The target was a STAS domain-containing protein from Aureimonas, and the sequence used may represent only one domain of it.

Target sequence: MRKPKTAAAKAAPKAGATIELVPHLDYPAAAALHESLLAARGEPIVIDASAVERIGGQCLQVLLSAVVTWKSDMTALEIAKPSQGFQDGLQLLGLTVDSLIDKEITR

Starting binder, a 64-residue minibinder: SPLEEFLEMMAERYKILIEELEEEYDDPEEVYDIAFENFSLAMELFGDYSEEEIKEAFEYVLSL

Predicted structure:
């Protein structure tokens, strides 16, 4: 009888992490958002933007860093269900969901 | 370098943030501290950097 040491090798595929954005993505929320993203780094993620009512520049910089970082890692990052508040907040900051997702650096 | 490209991309966002903070806060040290704290979050997500490296990178961003 063999106890497979490779249970991890036949483990179910990891589900991508889902990060639910809070309604008010102002400056006090930036640290919690960063913590959630850092914990998920290296894995595919879905960022659920459905509850967002407003987003400020400090949370935007954290999201922008995440988009670039995941692309550099060649790992999927999706922004799902962007609320009107999310879209309006990005527009006030000079972006769209599409232009945010398209950010990248050459590596 | 990938770090330089990251910093150059982020610099425009931090210039805007600092201008906005300067309209809300009279104390330049408070503006700097708030912006640096936010920059540290972005840098720490991008890679493994010491506090000294993050500070040097932030000063570079501010010089652009």
């Amino acid at each position: 009888m063999r106890k497979p040491k490779t249970a991890a090798a036949k483990a179910a595929p990891k589900a991508g992490a889902t990060i639910e954005l809070v309604p008010h993505l102002d400056y006090p929320a930036a640290a919690a958002l960063h913590e959630s993203l850092l914990a998920a780094r290296g894995e595919p993620i879905v960022i659920d933007a459905s509850a967002v009512e407003r987003i400020g520049g400090q949370c935007l910089q954290v999201l922008l860093s995440a988009v670039v970082t995941w692309k550099s890692d060649m790992t999927a990052l999706e922004i799902a269900k962007p609320s009107q508040g999310f879209q309006d907040g990005l527009q006030l900051l000079g972006l769209t969901v599409d232009s945010l997702i398209d950010k990248e650096i050459t590596r | 370098s990938p770090l330089e490209e990251f910093l150059e991309m982020m610099a425009e966002r931090y210039k805007i943030l600092i201008e906005e903070l300067e309209e809300e806060y009279d104390d330049p040290e408070e503006v700097y501290d708030i912006a640096f704290e936010n920059f540290s979050l972005a840098m720490e997500l991008f890679g493994d950097y010491s506090e000294e490296e993050i500070k040097e990178a932030f000063e570079y961003v501010l010089s652009l």

The site was mostly helical. Binder helix 1 lay along target Q58, Q61, L64 and V68, reaching L93 and the tail from K103 to R107. Binder helix 2 covered the target stretch from A30 to R41, along with V62, S65 and A66. All structures and binding outcomes here were predicted from modeled complexes, not measured. Each trial mutated the best binder so far, called the template, and was judged against it.

## Trial 1

E5Q, I34M and E44D together likely favored complex formation. On helix 1, Q5 kept the glutamate's hydrogen bond to the target T106 backbone and added one to its side chain. On helix 2, the longer M34 reached target Y27, and the shorter D44 hydrogen-bonded to target H34, where their predecessors had made only glancing contacts. Any of these could have helped, and the variant became the template.

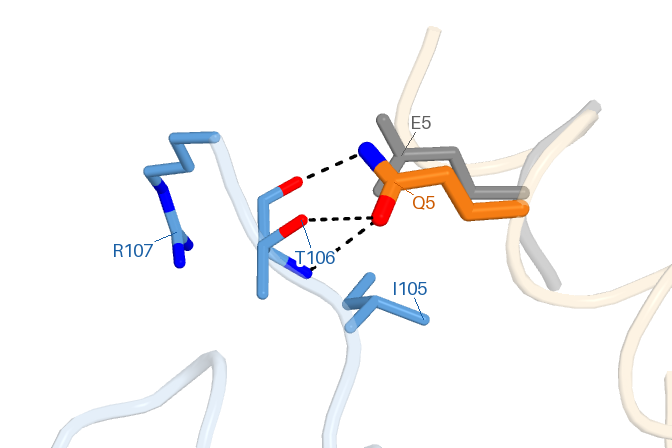
E5Q beside target I105, T106 and R107, with the old side chain gray, the new one orange and target residues blue. Only one of the repeated predictions is pictured each time, with dashes for its possible hydrogen bonds; the discussion ignores those that don't recur across predictions.

## Trial 2

The predicted effect of P2W, Q5S, M9F and N38S on binding was a large reduction. W2 found new contacts with target K71 and S72, and F9 traded target V68 for L64. Both serines reached less far than the amides they replaced: S5 lost the hydrogen bonds to target T106, and S38 lost target Q61. Those losses may have outweighed the added aromatic surface.

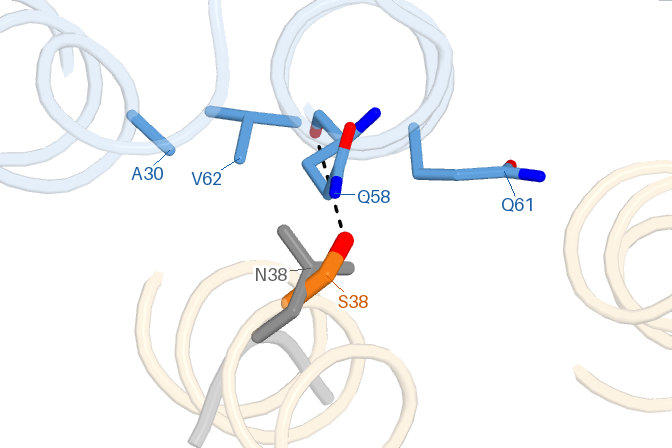
N38S near target Q58, Q61 and V62.

## Trial 3

L17Q with E20D was predicted to be about indistinguishable from the template. On helix 1, Q17 stayed against target Q58 but left G57, while D20 gave up a faint contact with target L93. Neither lost contact seemed essential, and the template was kept.

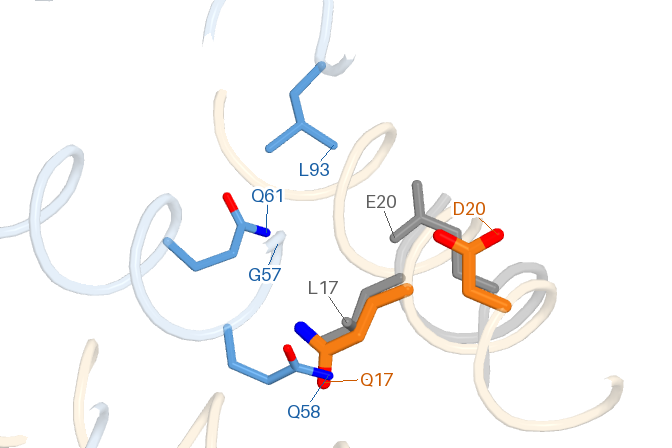
L17Q and E20D near target G57, Q58, Q61 and L93.

## Trial 4

When R13Y, L45W and F46Q were introduced, the predicted complex was much weaker. The variant could not be placed reliably, so its contacts were unknown. In the template, L45 nestled among target L37, L38, S65 and A66, F46 covered target V68 and I105, and R13 hydrogen-bonded to the target L93 backbone. Tryptophan may have crowded the first patch, and polar glutamine may have suited the second poorly.

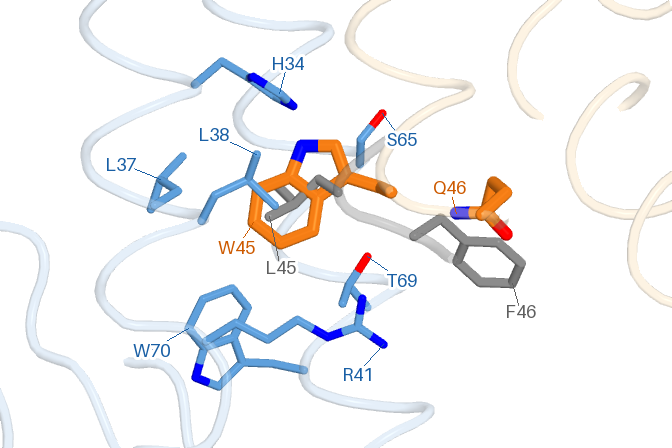
L45W and F46Q near target L37, L38, R41 and S65.

## Trial 5

Predicted binding after R13D, L17N and E37A was weaker. D13 retained target L64 but lost the arginine's contacts with Q61 and L93. N17 hydrogen-bonded to target G57 and Q58, and position 37 remained marginal to target Y27. Burying a carboxylate beside a leucine is costly, which may explain why the new hydrogen bonds brought no net benefit.

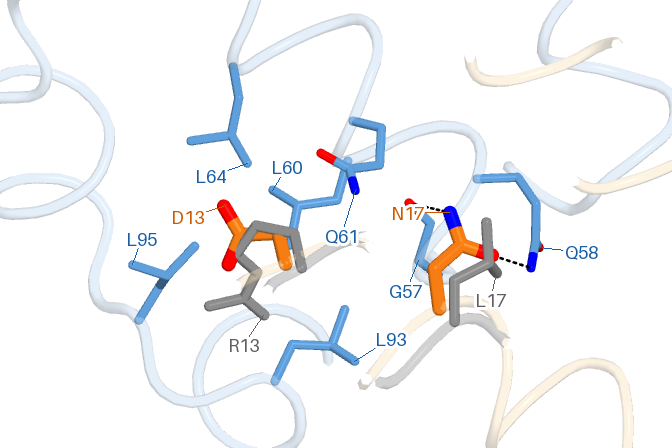
R13D and L17N near target G57, Q58, Q61 and L64.

## Trial 6

For F6M with M9V, the prediction was a loss of affinity. Both helix 1 residues actually gained neighbors, M6 adding target V68 and V9 adding target L64. Elsewhere, binder M10 left target Q61 and binder F46 shifted from target V68 to T69. The contacts did not clearly explain the loss.

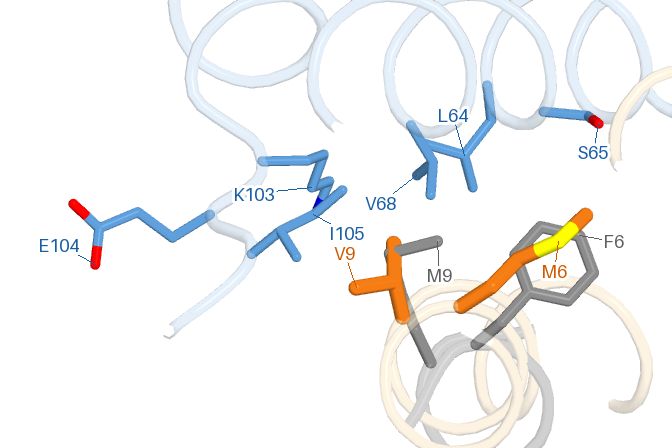
M9V and F6M near target L64, S65, V68 and K103.

## Trial 7

M9A, Y14E and L41I likely disfavored complex formation strongly. A9 only grazed the target V68 and K103 surface that methionine had covered. I41 held target H34 but lost A30 and A31, while E14 replaced aromatic contact with target Q61 by a hydrogen bond. Thinner nonpolar coverage from both helices was a plausible cause.

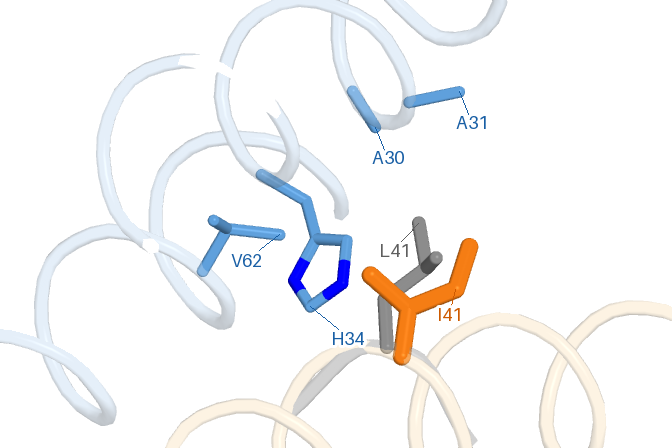
L41I near target A30, A31 and H34.

## Trial 8

E37L and F46M were predicted to reduce binding sharply. L37 made no lasting contact, though the glutamate had scarcely reached target Y27 either. M46 gained a backbone hydrogen bond with target R41 but lost V68 and I105. This suggested that a flexible chain could not replace the ring at the end of helix 2, although E37L may have contributed.

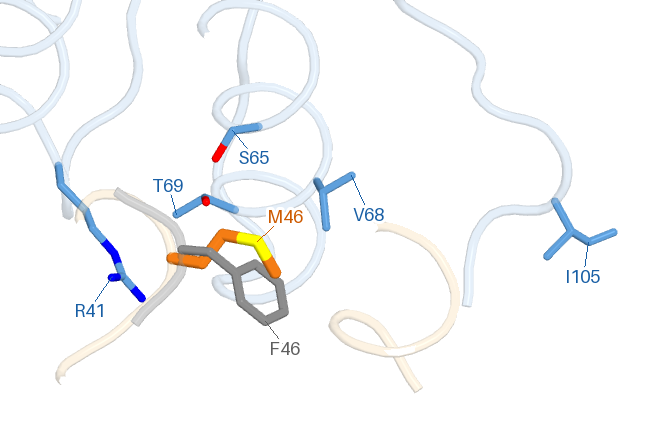
F46M near target R41, V68 and I105.

## Trial 9

M9I with Y14A was predicted to bind more tightly than the template. I9 kept target V68 and K103 and added L64 and E104, while A14 largely withdrew from target Q61. Binder N38 gained a hydrogen bond to that glutamine, and binder L45 reached target W70. Isoleucine may have fitted better, or removing the tyrosine may have let Q61 settle against helix 2. Both mutations were carried forward.

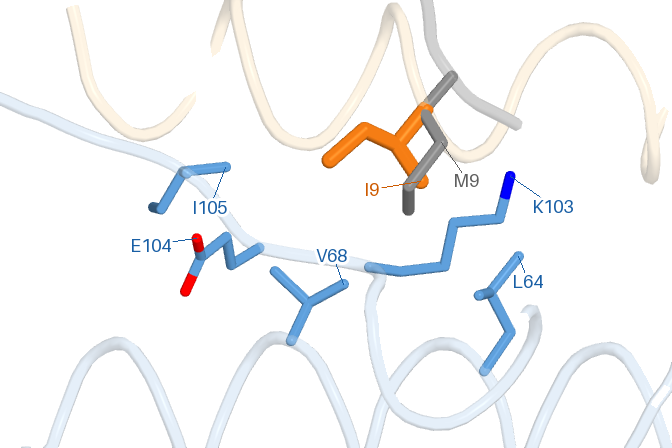
M9I near target L64, V68, K103 and E104.

## Trial 10

With F6S, E20T, F39V and F46Y, the modeled complex was much weaker. No dependable binding arrangement emerged. Template F6 had covered target S65 and V68, and F46 had met target T69 and I105, whereas E20 and F39 were peripheral. Making both contact positions more polar may have undermined this end of the interface.

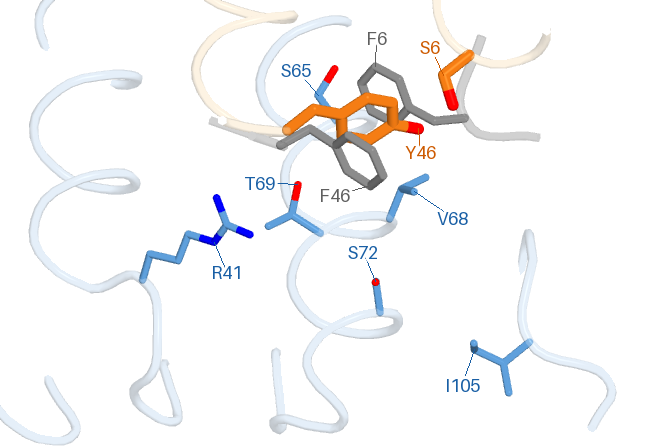
F46Y and F6S near target S65, V68, T69 and I105.

## Trial 11

Predicted binding after P2E, M10Y, L41Y and A42H was far weaker, and the variant's position on the target was uncertain. Template P2 was peripheral, but M10 lay against target Q61, L64 and S65, L41 against target A30, H34 and V62, and A42 close to target S65. Rings at these central positions may simply have lacked room.

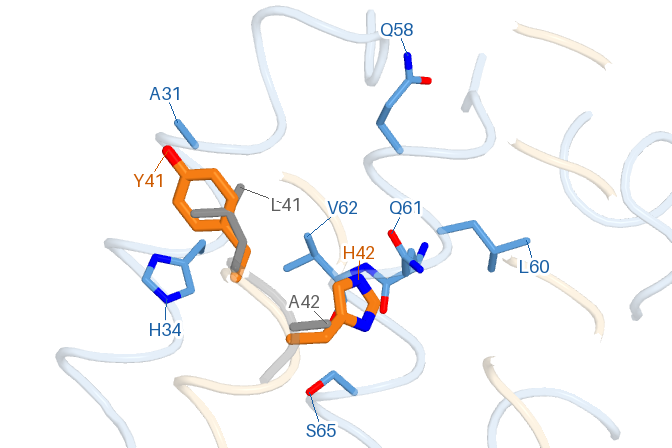
L41Y and A42H near target H34, Q61, V62 and S65, with the variant laid onto the earlier design's pose.

## Trial 12

A14L, E20R, L21Q and F46Y brought a predicted loss of affinity. L14 and Q21 stayed marginal, R20 hydrogen-bonded to the target L92 backbone, and Y46 kept the phenylalanine's contacts while adding target V68. The cost may have arisen along helix 1, where I9 lost target L64, M10 lost target Q61, and R13 approached the like-charged target K103.

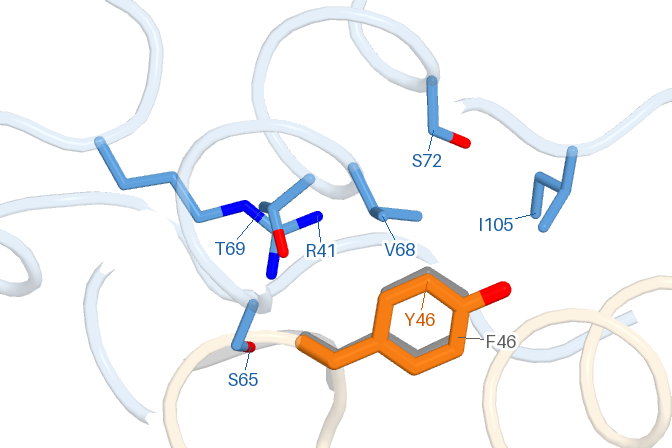
F46Y near target R41, V68, T69 and I105.

## Trial 13

I9P, R13H and L41F likely disfavored complex formation by a wide margin. P9 lost most of the isoleucine's contacts, H13 shifted from target L60 and L64 toward G57 and Q61, and F41 traded target V62 for A31. Binder Q5 also detached from target I105 and T106. Proline lacks the backbone NH that a helix needs, so it may have distorted the start of helix 1.

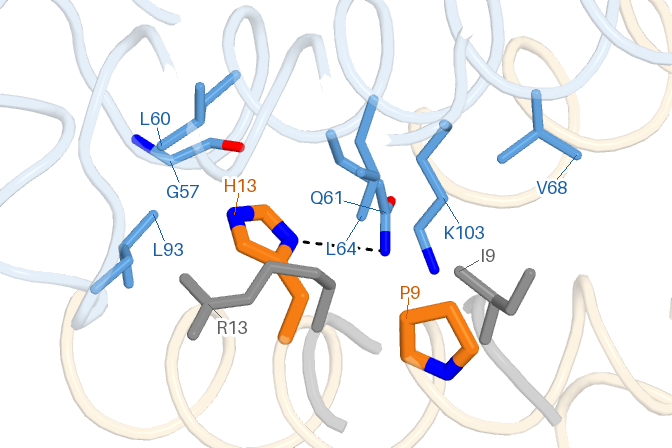
R13H and I9P near target G57, Q61, L64 and K103.

## Trial 14

The predicted effect of L17N, E20Y and F39Y was a large reduction in binding. N17 left target Q58 and hydrogen-bonded to G57 and Q61, Y20 leaned on target L93, and Y39 remained peripheral. Binder L45 lost target W70. These contacts did not account for so large a drop, though asparagine, a poor helix former, had also accompanied the loss in trial 5.

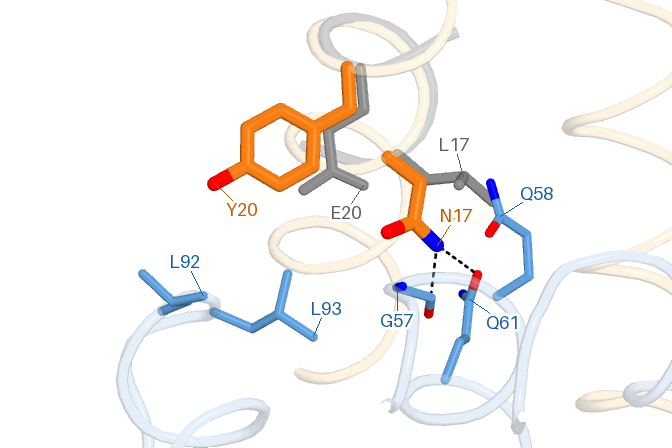
L17N and E20Y near target G57, Q58, Q61 and L93.

## Trial 15

R13A, I16A, L17A and S50T were predicted to give tighter binding. A13 gave up target L64 and the hydrogen bond to L93, but touched L60 and Q61. A16 newly met target L93, A17 retained target G57 and Q58, and loop residue T50 stayed off the interface. Binder E20 now hydrogen-bonded to the target G57 backbone, and binder L21 reached target Q58. Small, helix-favoring alanines may have let helix 1 sit closer, and the variant became the template.

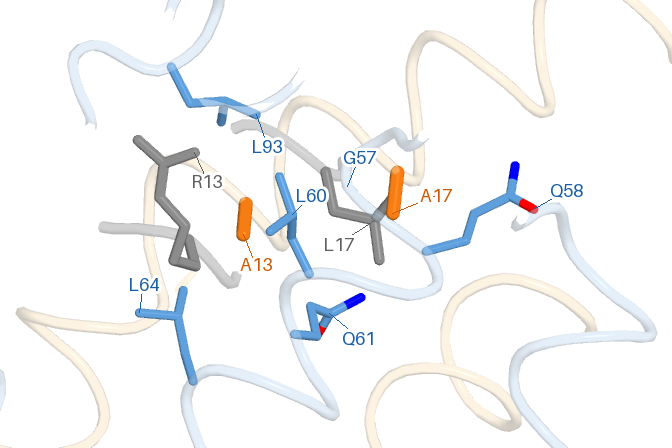
R13A and L17A near target G57, Q58, L60 and Q61.

## Trial 16

When Q5R, A16Y and F46L were introduced, the predicted complex was far weaker. R5 lost target I105 and the hydrogen bonds to T106, and sat near the positive target K103. Y16 moved from target L93 to L92, and L46 exchanged target I105 for S65. Charge repulsion and a loosened hold on the tail were plausible causes, as was tyrosine displacing helix 1.

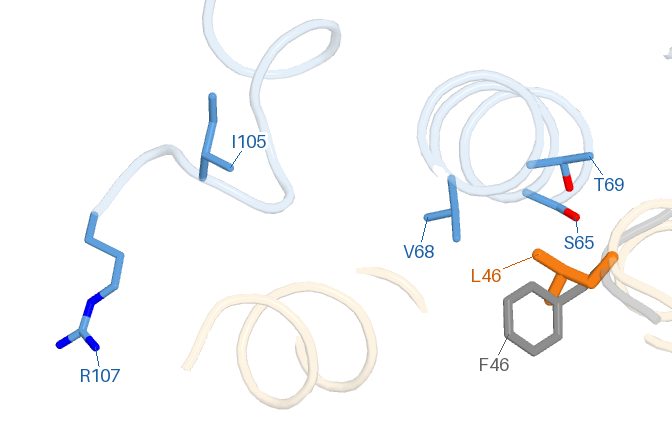
F46L near target S65, V68 and I105.

## Trial 17

Modeled binding after P2I, A17V, L21I and L41A was weaker. I2 touched target I105 instead of R107, and V17 added target Q61. However, I21 lost target Y27, and A41 lost target A30 and A31. Binder M34 and E37 also lost hydrogen bonds to target Y27, so poorer coverage of that target helix may have been responsible.

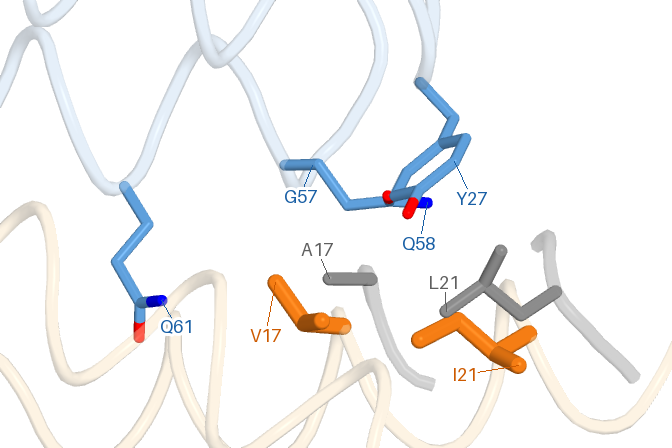
A17V and L21I near target Y27, G57, Q58 and Q61.

## Trial 18

For A14L, E20F, E37I and A42G, the prediction was a large loss of affinity. L14 stayed against target Q61, which G42 no longer touched. F20 met target Q58 but lost the hydrogen bond to G57, and I37 lost the one to target Y27. Nonpolar side chains could not replace those glutamate bonds, and glycine may have destabilized helix 2.

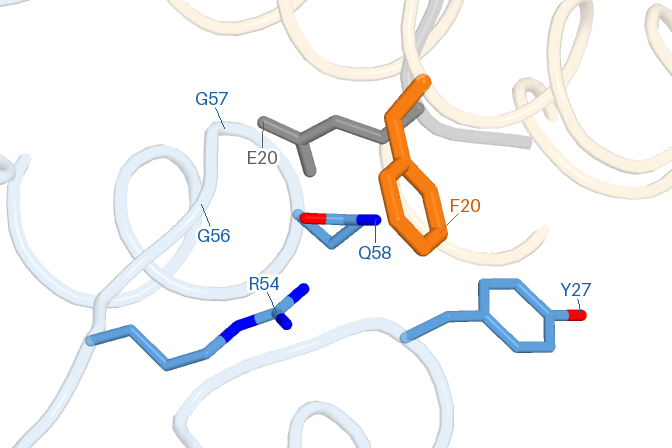
E20F near target G56, G57 and Q58.

## The final design

The best design came from trial 15. It carried E5Q, M9I, R13A, Y14A, I16A, L17A, I34M, E44D and S50T, had a confidently modeled interface, and was predicted to bind far better than the start.

Final sequence: SPLEQFLEIMAEAAKAAIEELEEEYDDPEEVYDMAFENFSLAMDLFGDYTEEEIKEAFEYVLSL

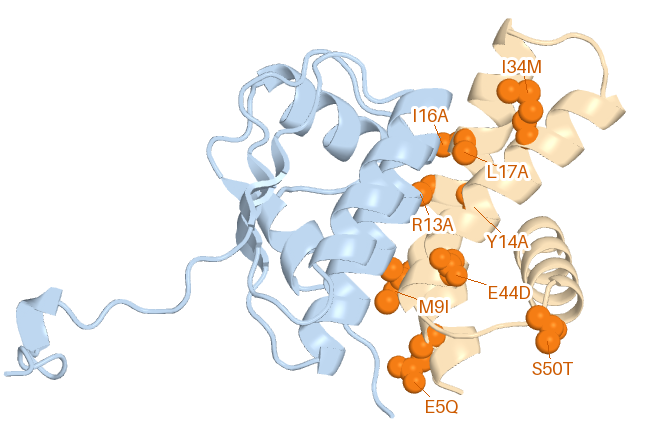
The whole final complex, with the target pale blue, the binder pale orange and side chains that differ from the start as orange spheres.

## What this target wants

The predictions favored a nonpolar core: binder F6, I9 and M10 along target Q61, L64, S65 and V68, L41 against target A30, A31 and H34, L45 among target L37, L38, A66 and W70, and F46 over target V68 and I105. They favored small residues at binder positions 13, 14, 16, 17 and 42, mostly facing target G57 to Q61 and L93. Around this core, they favored hydrogen-bonding side chains: binder Q5 to target T106, E20 to the target G57 backbone, E37 to target Y27, N38 to target Q58 and Q61, and D44 to target H34.

The predictions went against variants that replaced binder L41 or F46, put rings in the closely fitted center, set positive charge near target K103, or introduced proline or glycine into a helix. Extra contacts alone did not reliably help. Because every trial combined mutations, these preferences remained inferences about groups of changes, with no single mutation isolated.